# A helical minibinder against a bacterial methyltransferase

The site on this bacterial class I SAM-dependent methyltransferase poses a mixed chemical problem. Aromatic rings lie beside charged side chains and exposed backbone, so a binder has to cover greasy surface while compensating the polar groups it takes out of water.

Target sequence: MKQKKVFLEKEGDAWFERNHSALQKQKFDLQDPVISAIHRCINADLSQKKNKVALLEIGCGEGKRLKYLSKKFNISCQGIEPSQKAVAMAIGNKLSVVQGTADSLPYDCQIFDIVVFGFCLYLCDREHLFQIAHEADRVLKKSGWIVIHDFFSTKPSSNEYHHFSGLYAYKMDYRKLFDWHPDYTCFSHEVIKHAGNGYTDDPNEWVAISVLRKRALN

Starting minibinder, 67 residues: MLSEELRKFAMEKLLEVMEEIREQYKAEGKDDDDVEEVLEEIEGFMEAIGFTEEEIEEFVDKFKAKL

All structures and binding effects here are computed, and none is measured.

Two binder helices meet the site. Both lie against target F130 and W180, and helix 1 runs on past target K176 toward P156, S157, S158, Y168 and Y170. Each variant is compared with the parent, the best design so far, which changes only when a variant is predicted to improve on it.

## The contact faces of the two helices

V38Y replaces a helix 2 valine that rests against target E127. The predicted verdict is an equivalent binder. The tyrosine reaches target R126 as well, but the added surface brings no evident benefit, and valine stays.

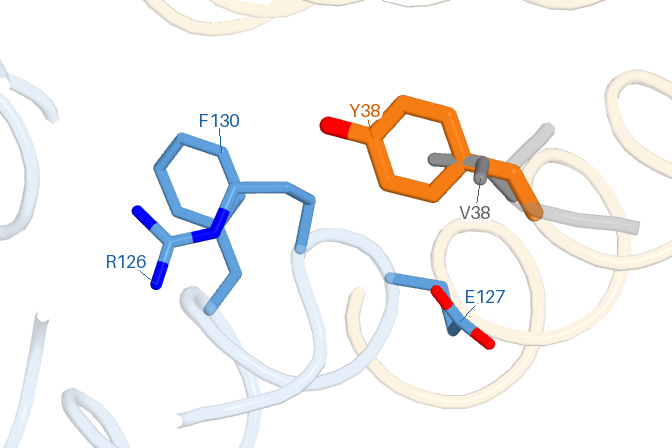
V38Y near target R126, E127 and F130, with the old side chain gray, the new one orange and target residues blue. These views use one predicted model apiece and draw its polar contacts as dashes; a bond that most other predictions lack is treated as absent in the text.

E20R/E28W changes two helix 1 glutamates. E20 touches target P156 and forms a salt bridge with K176, while E28 lies against target Y168 and hydrogen-bonds to S158 and Y170. Against the parent, the pair likely loses heavily on binding. No reliable bound arrangement emerges. Arginine may repel K176 and tryptophan may be too bulky, but the effects cannot be separated.

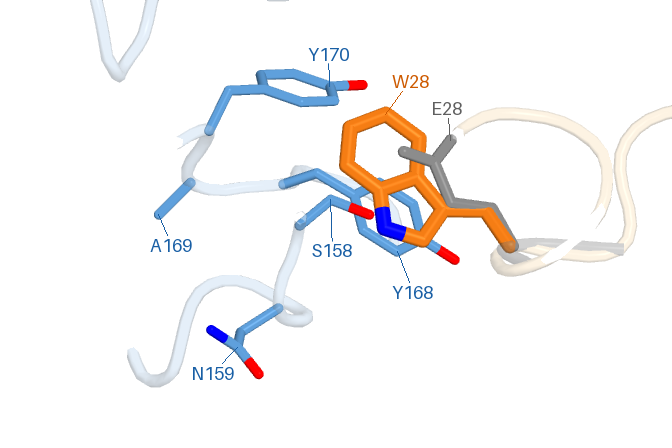
E28W, laid onto the parent's pose, with target S158, N159, Y168, A169 and Y170.

K13V shortens a helix 1 lysine lying across target D179 and W180. Predicted affinity is essentially unaltered. Valine keeps both contacts, although binder L14 leaves W180, so the lysine's charge seems to contribute little.

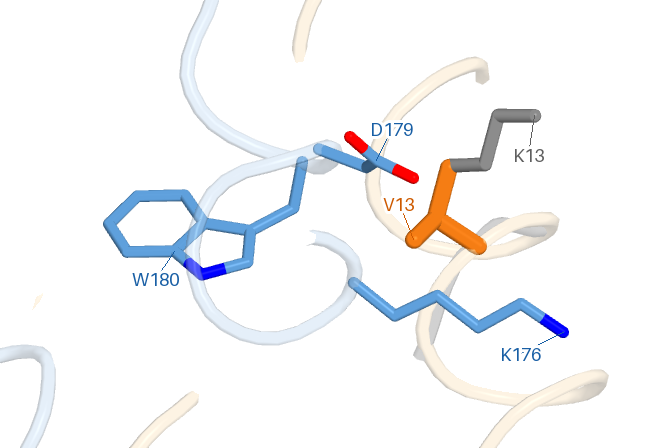
K13V beside target K176, D179 and W180.

E20D takes one methylene out of the glutamate that meets target P156 and K176. The predicted call is enhanced binding, and this becomes the parent. Aspartate keeps the salt bridge and the proline contact, while binder E23 and Q24 settle against target P156 and S157, respectively. The shorter acid probably lets the helix sit closer without giving up its charge partner.

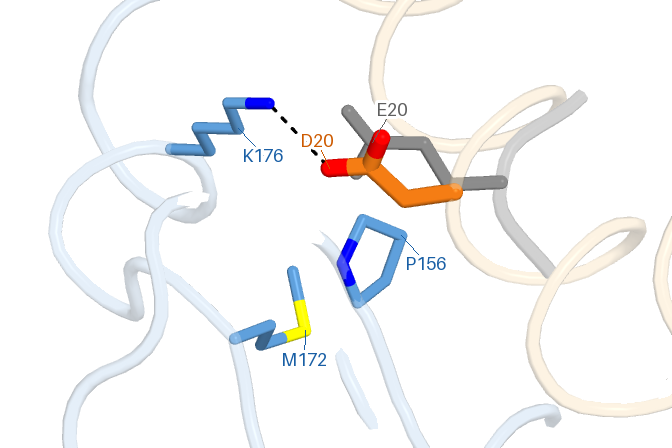
E20D with target P156, M172 and K176.

## Around target E127 and F130

V38K/F45V alters the valine beside target E127 and the phenylalanine nestled among target F130, H134 and W180. The computed verdict is a severely impaired binder. Its position on the target is uncertain. Loss of aromatic packing is a plausible cause, though the lysine may contribute.

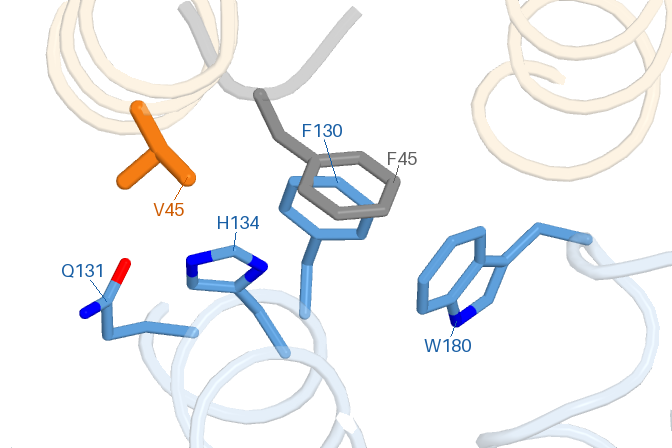
F45V with target F130, Q131, H134 and W180.

V38I adds a single carbon to that same valine against target E127. It likely wins on binding and is carried forward. Isoleucine touches the same partner, and binder E37 no longer sits near the like charge of E127. A snugger fit or reduced repulsion could account for the gain.

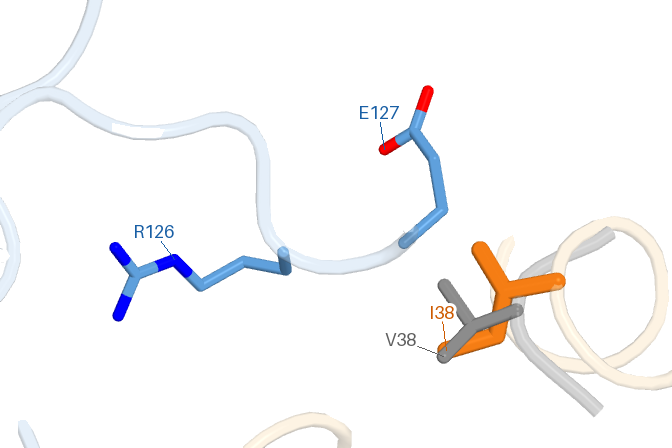
V38I beside target R126 and E127.

V17Y puts a ring where a helix 1 valine touches target F130 and K176. Modelled affinity is about the same. Tyrosine keeps F130 and trades K176 for M172, and binder E28 and K30 gain hydrogen bonds to target S158. However, binder I21, E23 and Q24 each give up an interaction, so gains and losses may cancel.

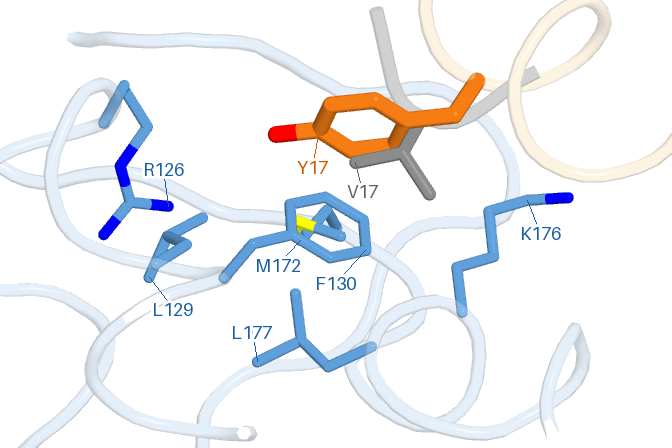
V17Y among target R126, L129, F130, M172, K176 and L177.

## The target strands and the end of helix 1

A27Q lengthens an alanine that only grazes target S158. The prediction is stronger binding, and Q27 joins the parent. Glutamine lies along target S157 and hydrogen-bonds to the backbone of P156 and S158. It appears long enough to bring its amide to main-chain groups that a methyl could never satisfy.

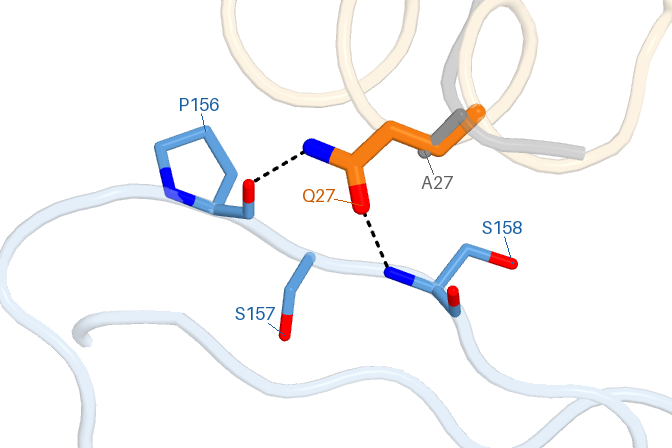
A27Q alongside target P156, S157 and S158.

L14M/Q27N/I49F shortens that glutamine and also changes L14, which touches target F130 and W180, and I49, which touches W180. Against the parent, it likely ties on binding. Asparagine loses the backbone hydrogen bonds, methionine keeps leucine's partners, and phenylalanine adds target H134. Extra packing may offset the lost bonds, but no replacement is tested alone, and none is kept.

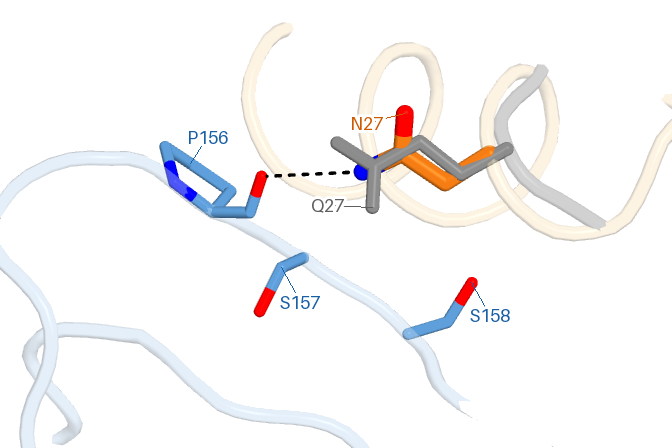
Q27N alongside target P156, S157 and S158.

D20I/E28F makes two acids hydrophobic: D20, which touches target P156 and pairs with K176, and E28, which touches target Y168 and hydrogen-bonds to Y170. Predicted affinity is badly compromised. Isoleucine meets target P156, M172 and K176, and phenylalanine meets S158, Y168 and Y170, but both polar links are gone. Added packing apparently cannot pay for covering polar groups without offering them partners.

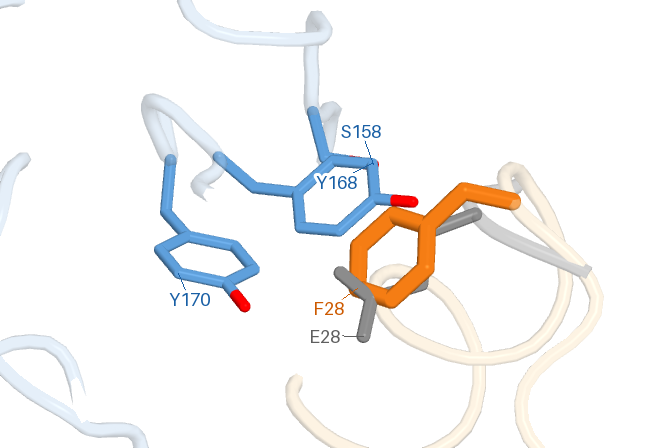
E28F with target S158, Y168 and Y170.

E28A alone trims away the side chain that meets target Y168 and Y170. The predicted call is no real change, so the parent stands. Alanine still touches Y168, and its backbone hydrogen-bonds to target S158 and Y168. This acid thus seems dispensable, which points to D20I or the bulk of F28 as the trouble in the previous variant.

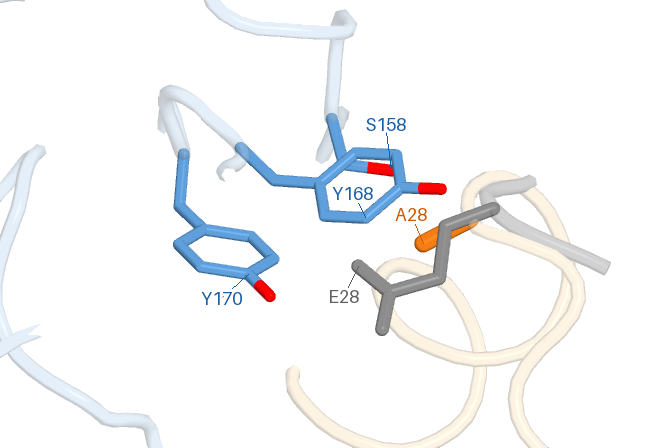
E28A with target S158, Y168 and Y170.

E19L/E28A/E41S combines the same trimming with changes at E19, which has no lasting target contact, and E41, which just brushes target E127. The predicted verdict is an improved binder, and all three are kept. A28 repeats its backbone bonds, S41 hydrogen-bonds to the backbone of E127, and L19 remains unengaged. Binder Q24 also gains a hydrogen bond to target R126. Since E28A alone ties, swapping an acid for serine beside E127 is an attractive explanation, although E19L or the combination could matter.

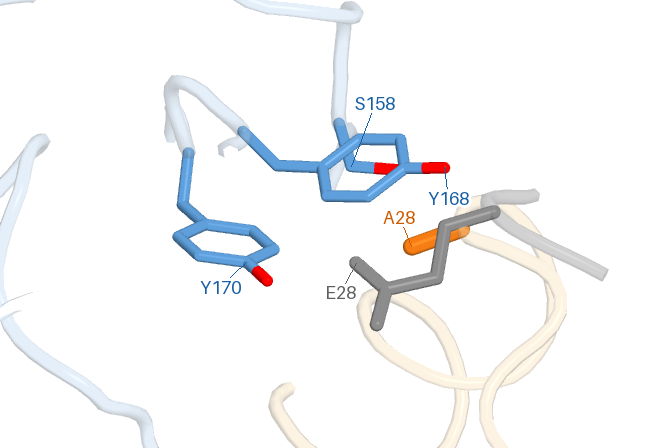
E28A within E19L/E28A/E41S, with target S158, Y168 and Y170.

## The central packing surface and its margins

I38Y replaces the isoleucine against target E127. It likely loses on binding. Tyrosine still touches E127, but hydrogen bonds from binder Q24 to target S157 and from binder A28 to target S158 disappear, suggesting that the ring shifts the binder. This fits the earlier predictions, in which tyrosine only matches valine and isoleucine surpasses it.

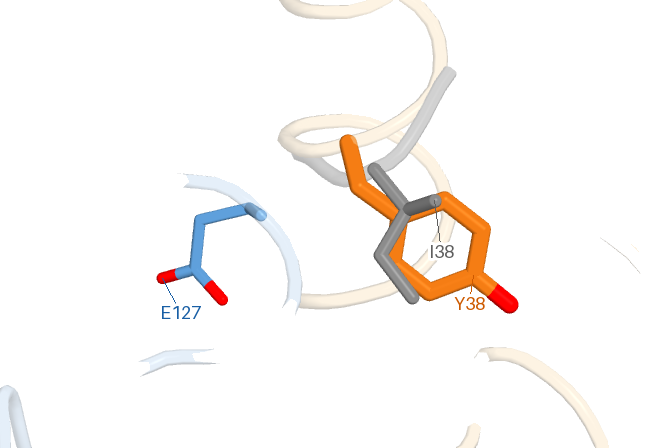
I38Y beside target E127.

F45S removes the ring that sits among target F130, H134 and W180. Computed affinity falls sharply. Serine retains only W180, and helix 1 loses contact with target D179 and with P182 through binder L6. As a single replacement, this is good evidence that the phenylalanine anchors the binder in the aromatic cluster, and it could explain the earlier V38K/F45V result.

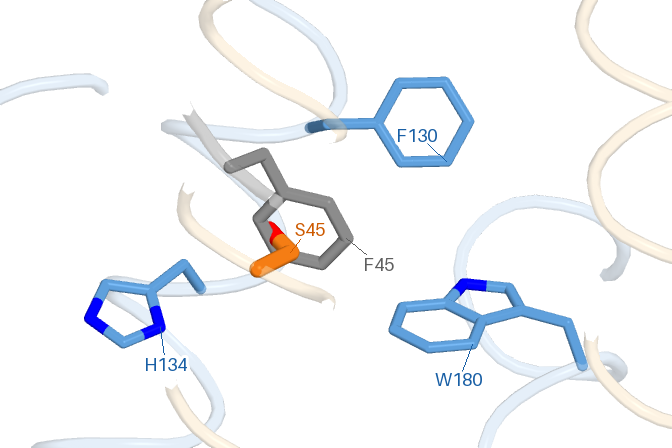
F45S with target F130, H134 and W180.

A28V/I42E changes the alanine whose backbone bonds to target S158 and Y168, and a helix 2 isoleucine lying on target F130. The predicted call is reduced binding. Valine touches Y168 but lacks the backbone bonds, while glutamate holds a charge against the nonpolar ring of F130. Either could be costly.

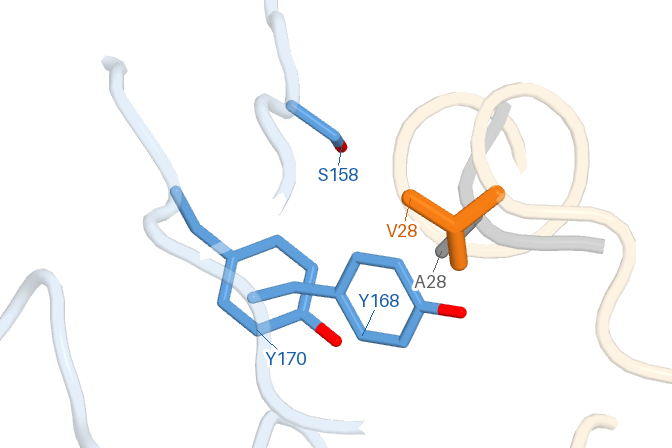
A28V with target S158, Y168 and Y170.

L6Q/I21L alters two helix 1 residues: L6, against target P182, and I21, against target R126 and F130. The modelled verdict is an improved binder, and both are kept. Glutamine retains P182, while leucine keeps R126 and exchanges F130 for L129 and M172. Binder F9 now reaches target W180, and binder I38 reaches target R126. Leucine's different branching may seat the helix better, though the credit belongs to the pair.

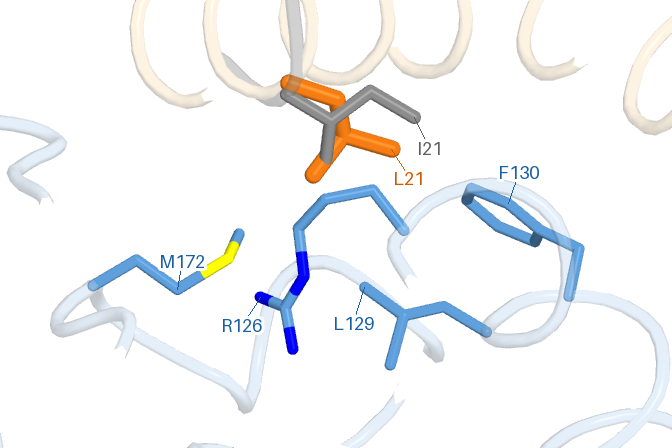
I21L among target R126, L129, F130 and M172.

## The interface as a whole

The best design overall carries L6Q/E19L/E20D/I21L/A27Q/E28A/V38I/E41S. It is predicted to bind far better than the start, with a confidently modelled interface.

Final sequence: MLSEEQRKFAMEKLLEVMLDLREQYKQAGKDDDDVEEILESIEGFMEAIGFTEEEIEEFVDKFKAKL

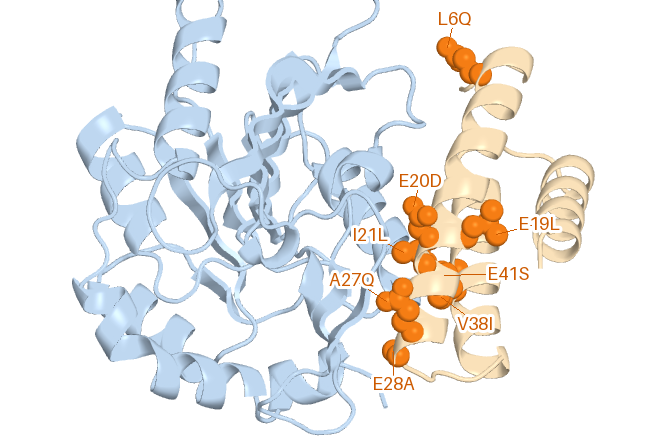
The final complex, with the target pale blue, the binder pale orange and side chains that differ from the start as orange spheres.

The predictions favor a hydrophobic face over target F130 and W180, built around binder F45 with L14, V17, I42 and I49 alongside. Near target E127 they prefer isoleucine at binder position 38 to valine or tyrosine. Along helix 1 they favor a short acid at 20 for target K176, and glutamine at 27 to join Q24 in bonding to the target backbone around S157. Leucine at 21, alanine at 28 and serine at 41 belong to favorable combinations, while positions 13 and 17 tolerate the replacements tried.

The clearest thing to avoid is a small side chain at 45. Removing the acid at 20, placing larger hydrophobic residues at 28, and putting charge at 38 or 42 also look unfavorable, though those predictions all come from paired replacements.